# Substitutions in a nanobody against a Nitrososphaeria response regulator

Target, a response regulator from Nitrososphaeria: MNTIMKVLIVDDNQDITGLLSKFLKAKGFENVVTNDPRDGLERIKEENYDVVLLDISMPEMSGIDIIQTLEREKILKDQKIVIFSATAFTTSQINDLLKKEGIQGCLKKPIQLNELLTAITS

Starting nanobody (VHH): EVQLVESGGGLVQPGRSLTLSCAASGFLDTEYQYGWYRQAPGKQRELVAAIFQTFPYYADSVKGRFTISRDNAKNSIYLQMNSLRPEDTALYYCARSLIYQRLEDMVWGQGTQVTVSS

Backbone model:
């Protein structure tokens, strides 16, 4: 009997997150989408997800701000976050994030769906 | 690199239907989205419909009228266009993309013209 993994998607792109949500559901994952980083932060703090897919390139409140907030509140280490990063972020910046307990991995845009599935299930 | 070849364009009257086909030179890789974009003279190229594996997405302007589908055995993507309007007149392009891929980096076909006119 397989346990259904629950995935939170935090990314302001409605078209892409809509497609990702349908794809993940078809692969057997329960998922929640939020296009508002503040709502994403609240959900991470108030609910339990098996994996959080987090775009760090969002305007206004970046995914980095979310990670830093979770770290200050000492809940980051209890998370399993897969980061979506734009090419503008340096290797050093990404490596610094990957050192943090709770950051499971990073996928550079553009994203291949099989790599996403691997990151979720690792 | 995969190549995409569109066919099925033509001149049709308003209210009629047309089916576009896109043949890929290799198998339809499940890591990519395949879709249709269109460009009218003087306008920017816009997404019409796309499909990830079995999951379609449609622009609001065509929802309910157009249906995208894929046939893995024939390495082909189809666009069924019903209730065509003059506003649907455009050059239609088949495309393959990854998630978050820039338009200039996508794989494009050469296009097939659809003209909706009395």
């Amino acid at each position: 009997m397989n346990t259904i993994m629950k995935v939170l998607i935090v990314d302001d792109n409605q078209d892409i997150t809509g497609l990702l949500s349908k794809f993940l559901k078809a692969k057997g994952f329960e998922n929640v989408v939020t296009n508002d980083p503040r709502d994403g932060l609240e959900r991470i703090k108030e609910e339990n997800y098996d994996v959080v897919l987090l775009d760090i390139s969002m305007p206004e409140m970046s995914g980095i701000d979310i990670i830093q907030t979770l770290e200050r509140e000492k809940i980051l280490k209890d998370q399993k976050i897969v980061i979506f990063s734009a090419t503008a972020f340096t290797t050093s910046q990404i490596n610094d994030l990957l050192k943090k307990e709770g950051i499971q991995g990073c996928l550079k845009k553009p994203i291949q769906l099989n790599e996403l599935l691997t990151a979720i299930t690792s | 690199e995969v190549q995409l070849v569109e066919s099925g364009g033509g001149l049709v009257q308003p209210g009629r239907s047309l089916t576009l086909s896109c043949a890929a030179s290799g198998f339809l890789d499940t890591e990519y989205q395949y879709g249709w974009y269109r460009q009218a003279p003087g306008k920017q190229r816009e997404l019409v419909a796309a499909i990830f594996q079995t999951f379609p997405y449609y622009a609001d302007s065509v929802k309910g009228r157009f249906t995208i589908s894929r046939d893995n055995a024939k390495n082909s993507i189809y666009l069924q266009m019903n209730s065509l309007r003059p506003e649907d007149t455009a050059l239609y392009y088949c495309a393959r993309s990854l998630i978050y891929q820039r338009l200039e980096d996508m794989v494009w076909g050469q296009g097939t013209q659809v003209t909706v006119s009395s």

The target site spans a helix from Gln14 to Lys27, the strand residues Asp11 and Phe84, and a loop from Lys109 to Gln112 that leads into another helix at Leu113. The binder's CDR2 lies along the first helix, CDR3 follows the loop, and CDR1 reaches target Asn114. Numbering is sequential along each chain and follows no antibody scheme.

All structures and outcomes here are computed predictions, not assay results. Each variant is built on the template, the best design so far.

## 1. Y100F

Tyr100 in CDR3 hydrogen-bonds to target Asp11 and nestles among Ile16, Phe84, Lys109 and Ile111. According to the model, Y100F likely diminishes binding. The variant cannot be placed reliably, but removing only the hydroxyl implicates the bond to Asp11.

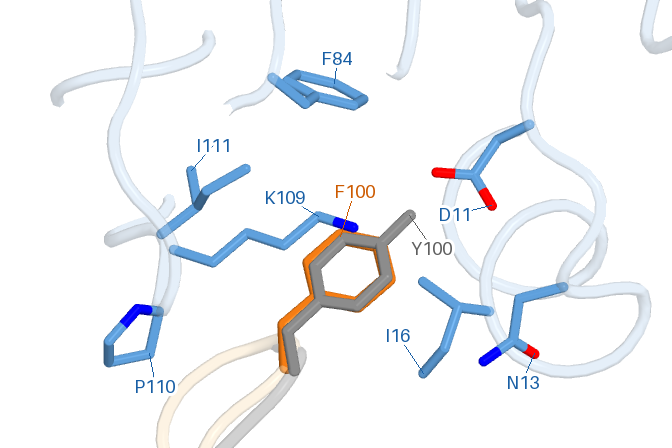
Y100F, with the old side chain gray, the new one orange, and target residues including Asp11, Ile16 and Phe84 blue. The close-ups each come from a single predicted structure, whose polar contacts are dashed; a bond that most other predictions lack is treated as absent in the text.

## 2. Y100G and Q101E

These substitutions remove the Tyr100 ring beside target Asp11 and put a charge on neighboring Gln101, which grazes target Pro110. Compared with the template, the variant shows a predicted loss of affinity. Its binding mode is uncertain, and the two effects cannot be separated.

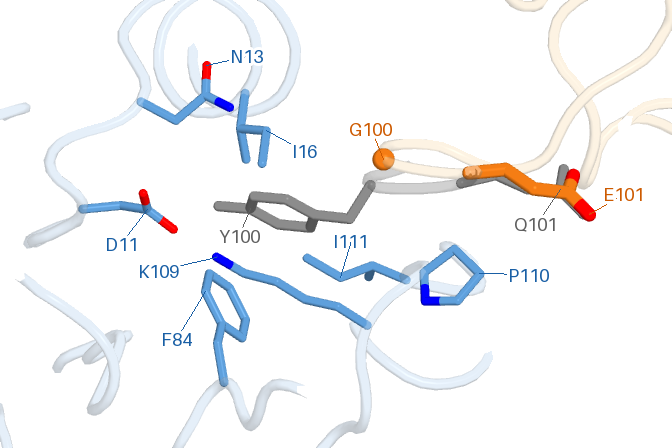
Y100G and Q101E near target Asp11, Phe84 and Pro110.

## 3. Y57N

Tyr57 in CDR2 hydrogen-bonds to target Asp15 and rests against Leu19. The Y57N interface is predicted to bind worse. No dependable structure emerges; asparagine may be too short to serve both contacts.

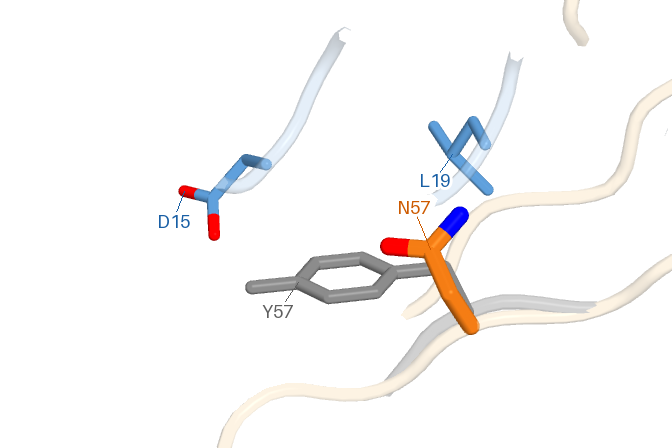
Y57N laid onto the template's pose, beside target Asp15 and Leu19.

## 4. T30S

Thr30 in CDR1 has no stable contact with the target. Set against the template, T30S is indistinguishable in predicted binding and is not kept. A backbone hydrogen bond links Ser30 to target Asn114, while binder Glu31 loses its packing there, possibly an even trade.

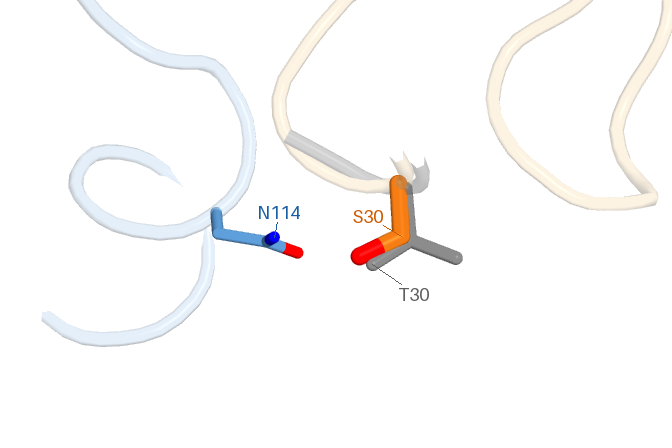
T30S beside target Asn114, with the old binder laid onto the new pose.

## 5. I99E

Ile99 in CDR3 touches target Ile16 and Leu113, and its backbone hydrogen-bonds to that of Ile111. The model indicates that I99E likely diminishes binding greatly. The complex is poorly defined, but burying a carboxylate among these nonpolar residues would be costly.

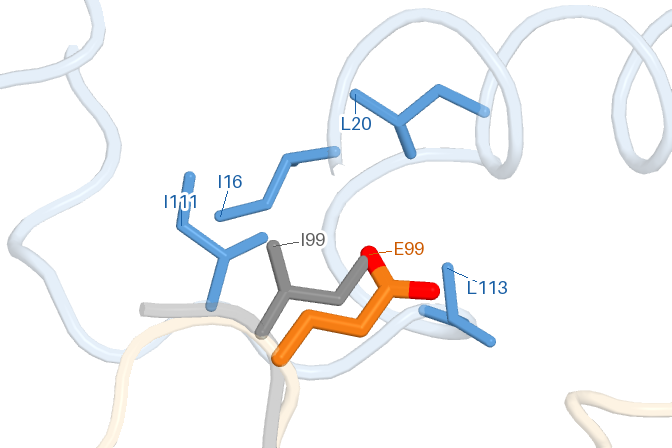
I99E laid onto the template's pose, among target Ile16, Leu20, Ile111 and Leu113.

## 6. F55V

Phe55 in CDR2 lies against target Phe23 and Ala26. Relative to the template, F55V shows a predicted gain in affinity and is carried forward.

Val55 keeps those contacts and adds target Lys22. Elsewhere, binder Gln53 gains a hydrogen bond to target Lys27, binder Glu31 bonds to the target backbone at Leu113 and Asn114, and binder Ile99 leaves target Ile16 and Leu113. The smaller side chain may let the whole nanobody settle differently against the helix.

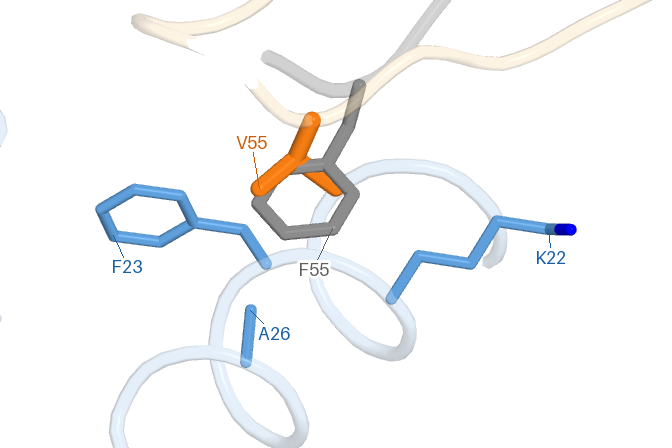
F55V against target Lys22, Phe23 and Ala26.

## 7. I99A

In the new template, binder Ile99 contacts target Leu20 and Ile111 and retains its backbone bond. The I99A interface is predicted to bind far worse, with no reliable placement. Alanine could still make the backbone bond, so the loss probably reflects missing nonpolar bulk.

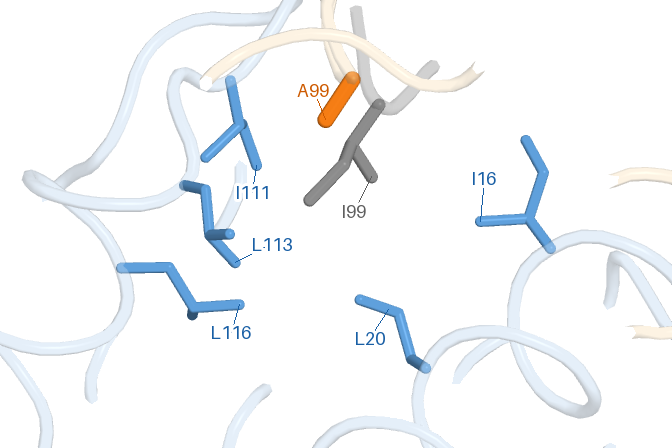
I99A laid onto the template's pose, near target Leu20, Ile111 and Leu113.

## 8. Y100G

Binder Tyr100 still bonds to target Asp11 and fills the space by Ile16, Phe84, Lys109 and Ile111. Set against the template, Y100G alone is far inferior in predicted binding. Its geometry is uncertain, though glycine presumably empties that space and loosens CDR3.

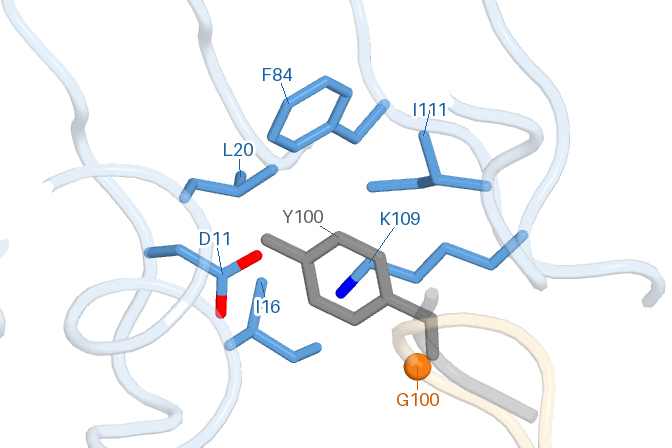
Y100G amid target Asp11, Ile16, Phe84 and Lys109.

## 9. Y57D

Binder Tyr57 now lies along target Gly18, Leu19 and Lys22 while bonding to Asp15. By the model's account, Y57D likely diminishes binding sharply. No trustworthy arrangement results. Aspartate gives up the ring and may also repel Asp15.

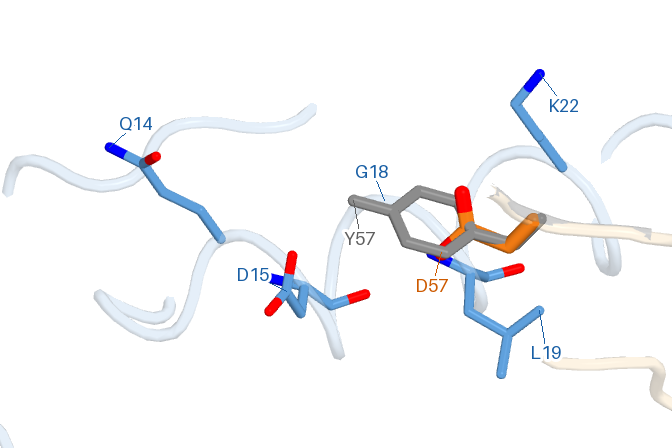
Y57D laid onto the template's pose, near target Asp15, Leu19 and Lys22.

## 10. Q53I and Q101M

Gln53 in CDR2 bonds to target Lys27 and touches Phe23 and Leu113; binder Gln101 rests on target Pro110. Compared with the template, the variant shows a predicted loss of affinity.

Met101 still meets Pro110, but Ile53 makes no lasting contact, and binder Glu31 loses its hydrogen bonds to target Leu113 and Asn114. The contacts point toward position 53, although neither substitution is tested alone.

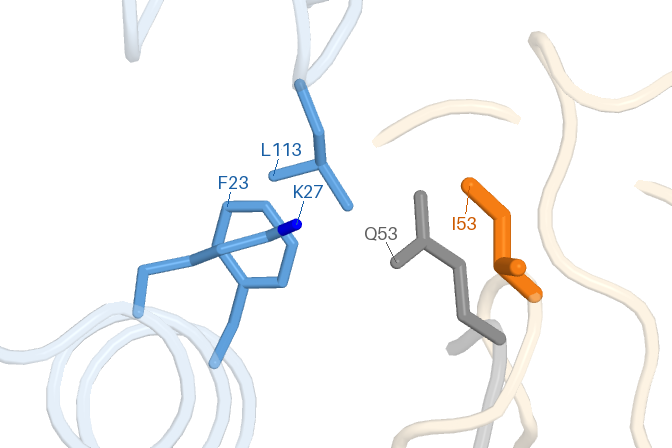
Q53I near target Phe23, Lys27 and Leu113.

## 11. I99Y

This substitution puts an aromatic ring where binder Ile99 meets target Leu20 and Ile111. The interface is predicted to bind far worse. The model cannot settle on a complex, perhaps because tyrosine is too large to fit while the backbones stay paired.

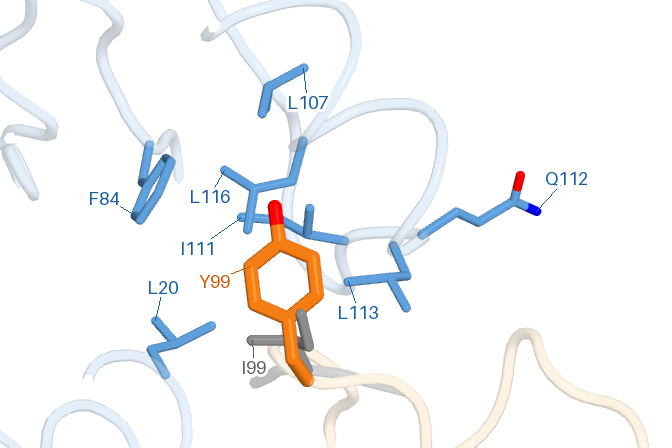
I99Y laid onto the template's pose, among target Leu20, Phe84, Ile111 and Leu116.

## 12. Y57H

Histidine offers a smaller polar ring in place of binder Tyr57, which spans target Asp15 to Lys22. Against the template, its predicted binding is far inferior. Its contacts are unresolved, but the shorter ring may fail to reach Asp15 while covering the helix.

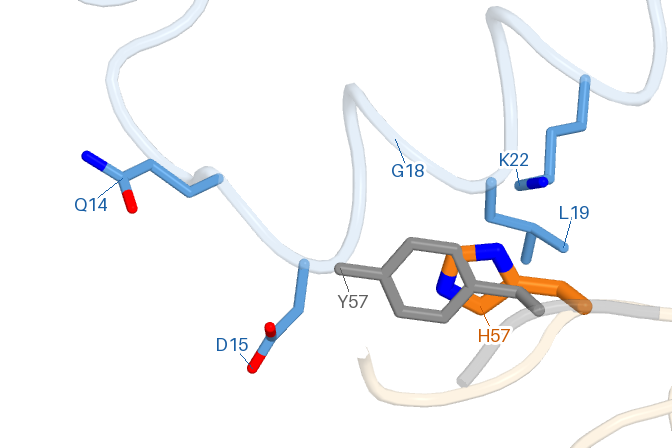
Y57H beside target Asp15, Gly18, Leu19 and Lys22.

## 13. F52W and Y57R

Phe52 in CDR2 touches target Leu19 and Phe23, and binder Tyr57 bonds to target Asp15. The model suggests that this pair greatly diminishes binding, and it gives no reliable structure. Tryptophan may crowd the helix, or flexible arginine may be a poor stand-in for tyrosine despite a charge that complements Asp15.

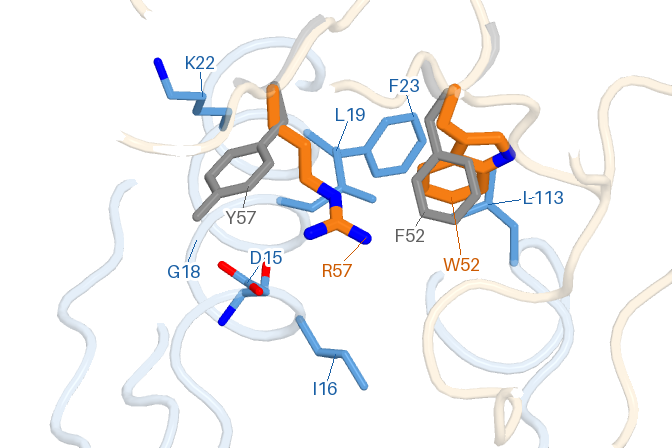
F52W and Y57R laid onto the template's pose, near target Asp15, Leu19 and Phe23.

## 14. Q33I

Gln33 in CDR1 sits against target Leu19. Compared with the template, Q33I shows a large predicted gain in affinity and is carried forward.

Ile33 touches the same leucine, and binder Ile99 regains target Ile16, although binder Glu31 lets go of target Asn114. A branched hydrocarbon probably suits Leu19 better than an amide, which must shed water to lie there.

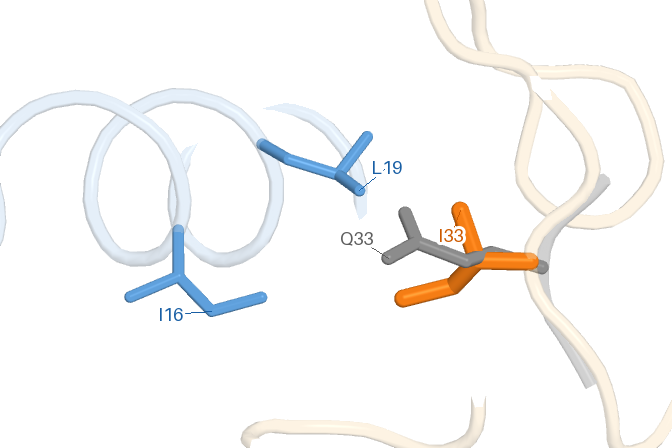
Q33I beside target Ile16 and Leu19.

## 15. Y57G

In this template, binder Tyr57 bonds to target Asp15 and covers Gly18 and Leu19. The Y57G interface is predicted to bind far worse. Gly57 only brushes target Leu19 and Lys22, and the Asp15 bond is gone. The ring likely fills the shallow space over Gly18, which glycine leaves open.

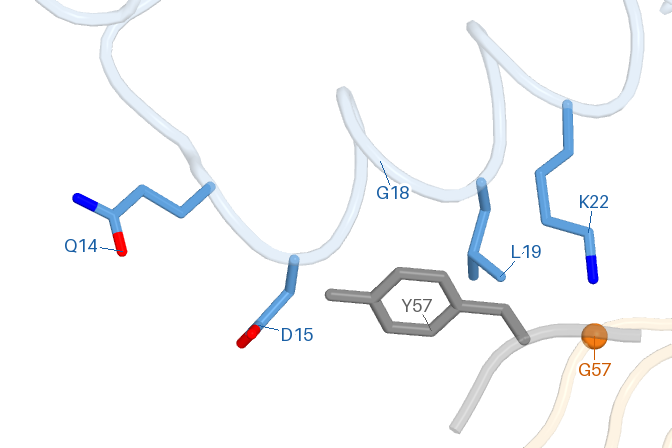
Y57G opposite target Asp15, Gly18, Leu19 and Lys22.

## 16. F52V and I99L

Binder Phe52 contacts target Leu19, Phe23 and Leu113, while binder Ile99 contacts target Ile16, Leu20 and Ile111. Set against the template, the variant is superior in predicted binding, and both substitutions are kept.

Val52 retains Leu19 and Phe23. Leu99 keeps its packing and backbone bond with Ile111, but trades Ile16 and Leu20 for Leu113. Binder Glu31 regains the target Asn114 backbone, and binder Gln53 leaves Phe23. Leucine may take up room that the ring vacates, but neither substitution can be credited alone.

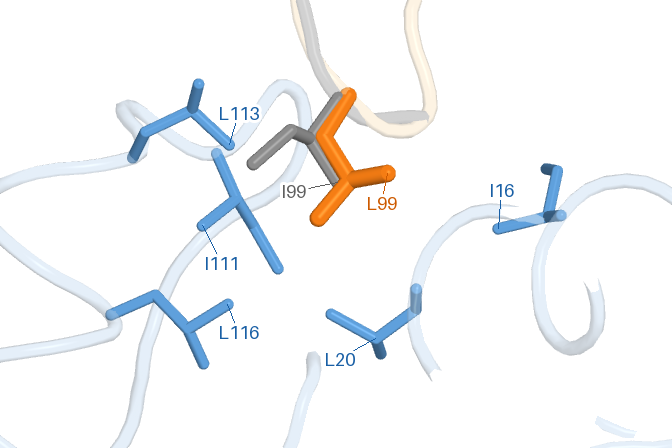
I99L among target Ile16, Leu20, Ile111 and Leu113.

## 17. E31F and Y100H

Glu31 in CDR1 bonds to the target backbone at Leu113 and Asn114, and binder Tyr100 bonds to target Asp11. According to the model, the pair likely has little effect on binding, and the template stays.

Phe31 lies against Leu113 and Asn114. His100 keeps the Asp11 bond and touches target Ile16 and Lys109, but not Phe84 or Ile111. Binder Leu98 and Leu99 gain packing as Val52 and Val55 lose some. Histidine may preserve tyrosine's polar role, though the substitutions could also offset each other.

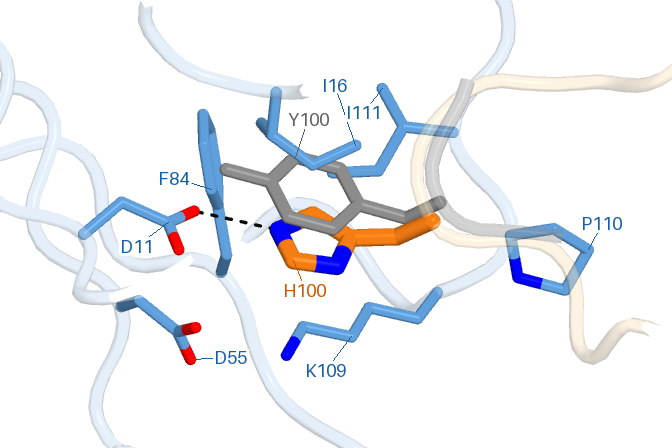
Y100H near target Asp11, Ile16, Phe84 and Lys109.

## 18. E31R and Q101L

Binder Glu31 bonds to the start of the target helix at Leu113, and binder Gln101 touches target Pro110. Relative to the template, this variant shows a predicted loss of affinity.

Leu101 keeps Pro110, while Arg31 touches target Gln112 and Asn114 and makes a backbone bond with Leu113. CDR2 gains contacts around target Lys22, Phe23 and Ala26, but binder Tyr57 and framework Leu47 both lose target Asp15. That shift may explain the result, whichever substitution drives it.

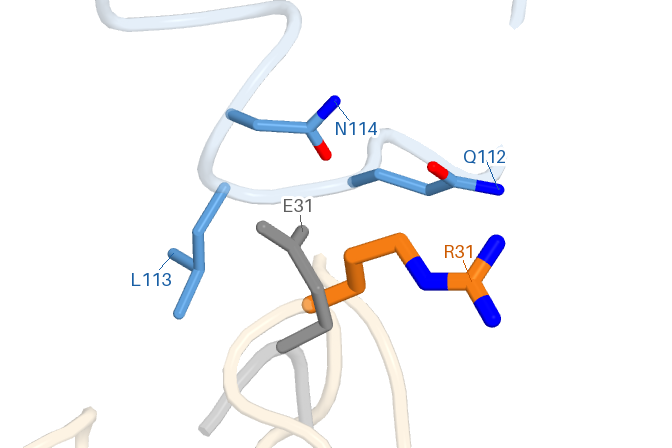
E31R beside target Gln112, Leu113 and Asn114.

## 19. V52Y and Y57N

Binder Val52 touches target Leu19 and Phe23, and binder Tyr57 runs along the helix to bond with target Asp15. The variant's interface is predicted to bind far worse.

Tyr52 exchanges Leu19 for target Leu113, Asn57 bonds to target Lys22 instead of Asp15, and binder Glu31 loses its bonds to the target backbone. Since Y57N alone also fares worse in variant 3, it probably contributes here.

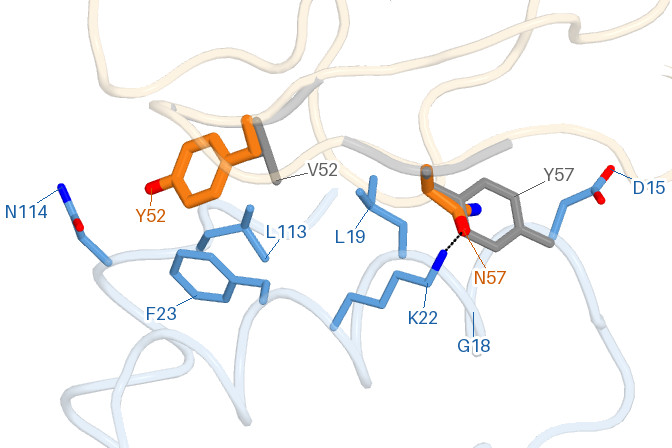
V52Y and Y57N near target Asp15, Leu19, Lys22, Phe23 and Leu113.

## The resulting design and what the target favors

The best design is variant 16, which carries Q33I, F52V, F55V and I99L. Its predicted binding is far better than the start's, and its interface is modelled with confidence.

Final sequence: EVQLVESGGGLVQPGRSLTLSCAASGFLDTEYIYGWYRQAPGKQRELVAAIVQTVPYYADSVKGRFTISRDNAKNSIYLQMNSLRPEDTALYYCARSLLYQRLEDMVWGQGTQVTVSS

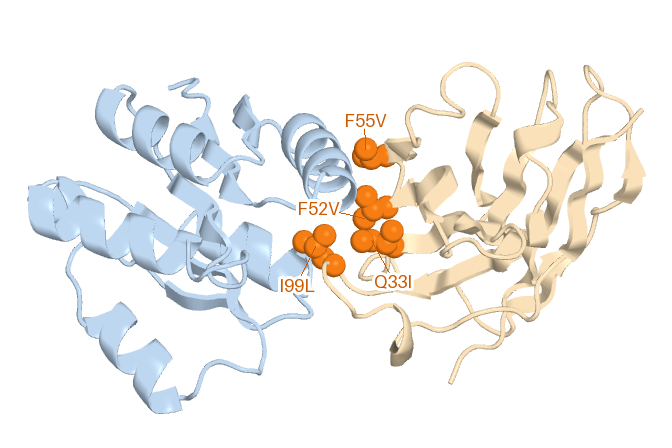
The final complex, with the target pale blue, the binder pale orange, and side chains that differ from the start as orange spheres.

The predictions favor a nonpolar center flanked by rings that hydrogen-bond to target aspartates. Binder position 57 wants tyrosine, which covers the helix and reaches target Asp15; every replacement tried fares worse. Position 100 wants a ring that bonds to target Asp11, with tyrosine retained and histidine tolerated alongside E31F. Position 99 suits leucine or isoleucine, with its backbone paired to target Ile111.

Along target Leu19 and Phe23, compact hydrophobic side chains are favored: isoleucine at binder position 33, valine at 55 and, together with Leu99, valine at 52. At the rim, binder Glu31 and Gln53 supply hydrogen bonds, though those of Glu31 appear negotiable. The predictions argue against charge, truncation or an aromatic ring at 99, against phenylalanine or glycine at 100, and against changes that pull binder Tyr57 away from target Asp15.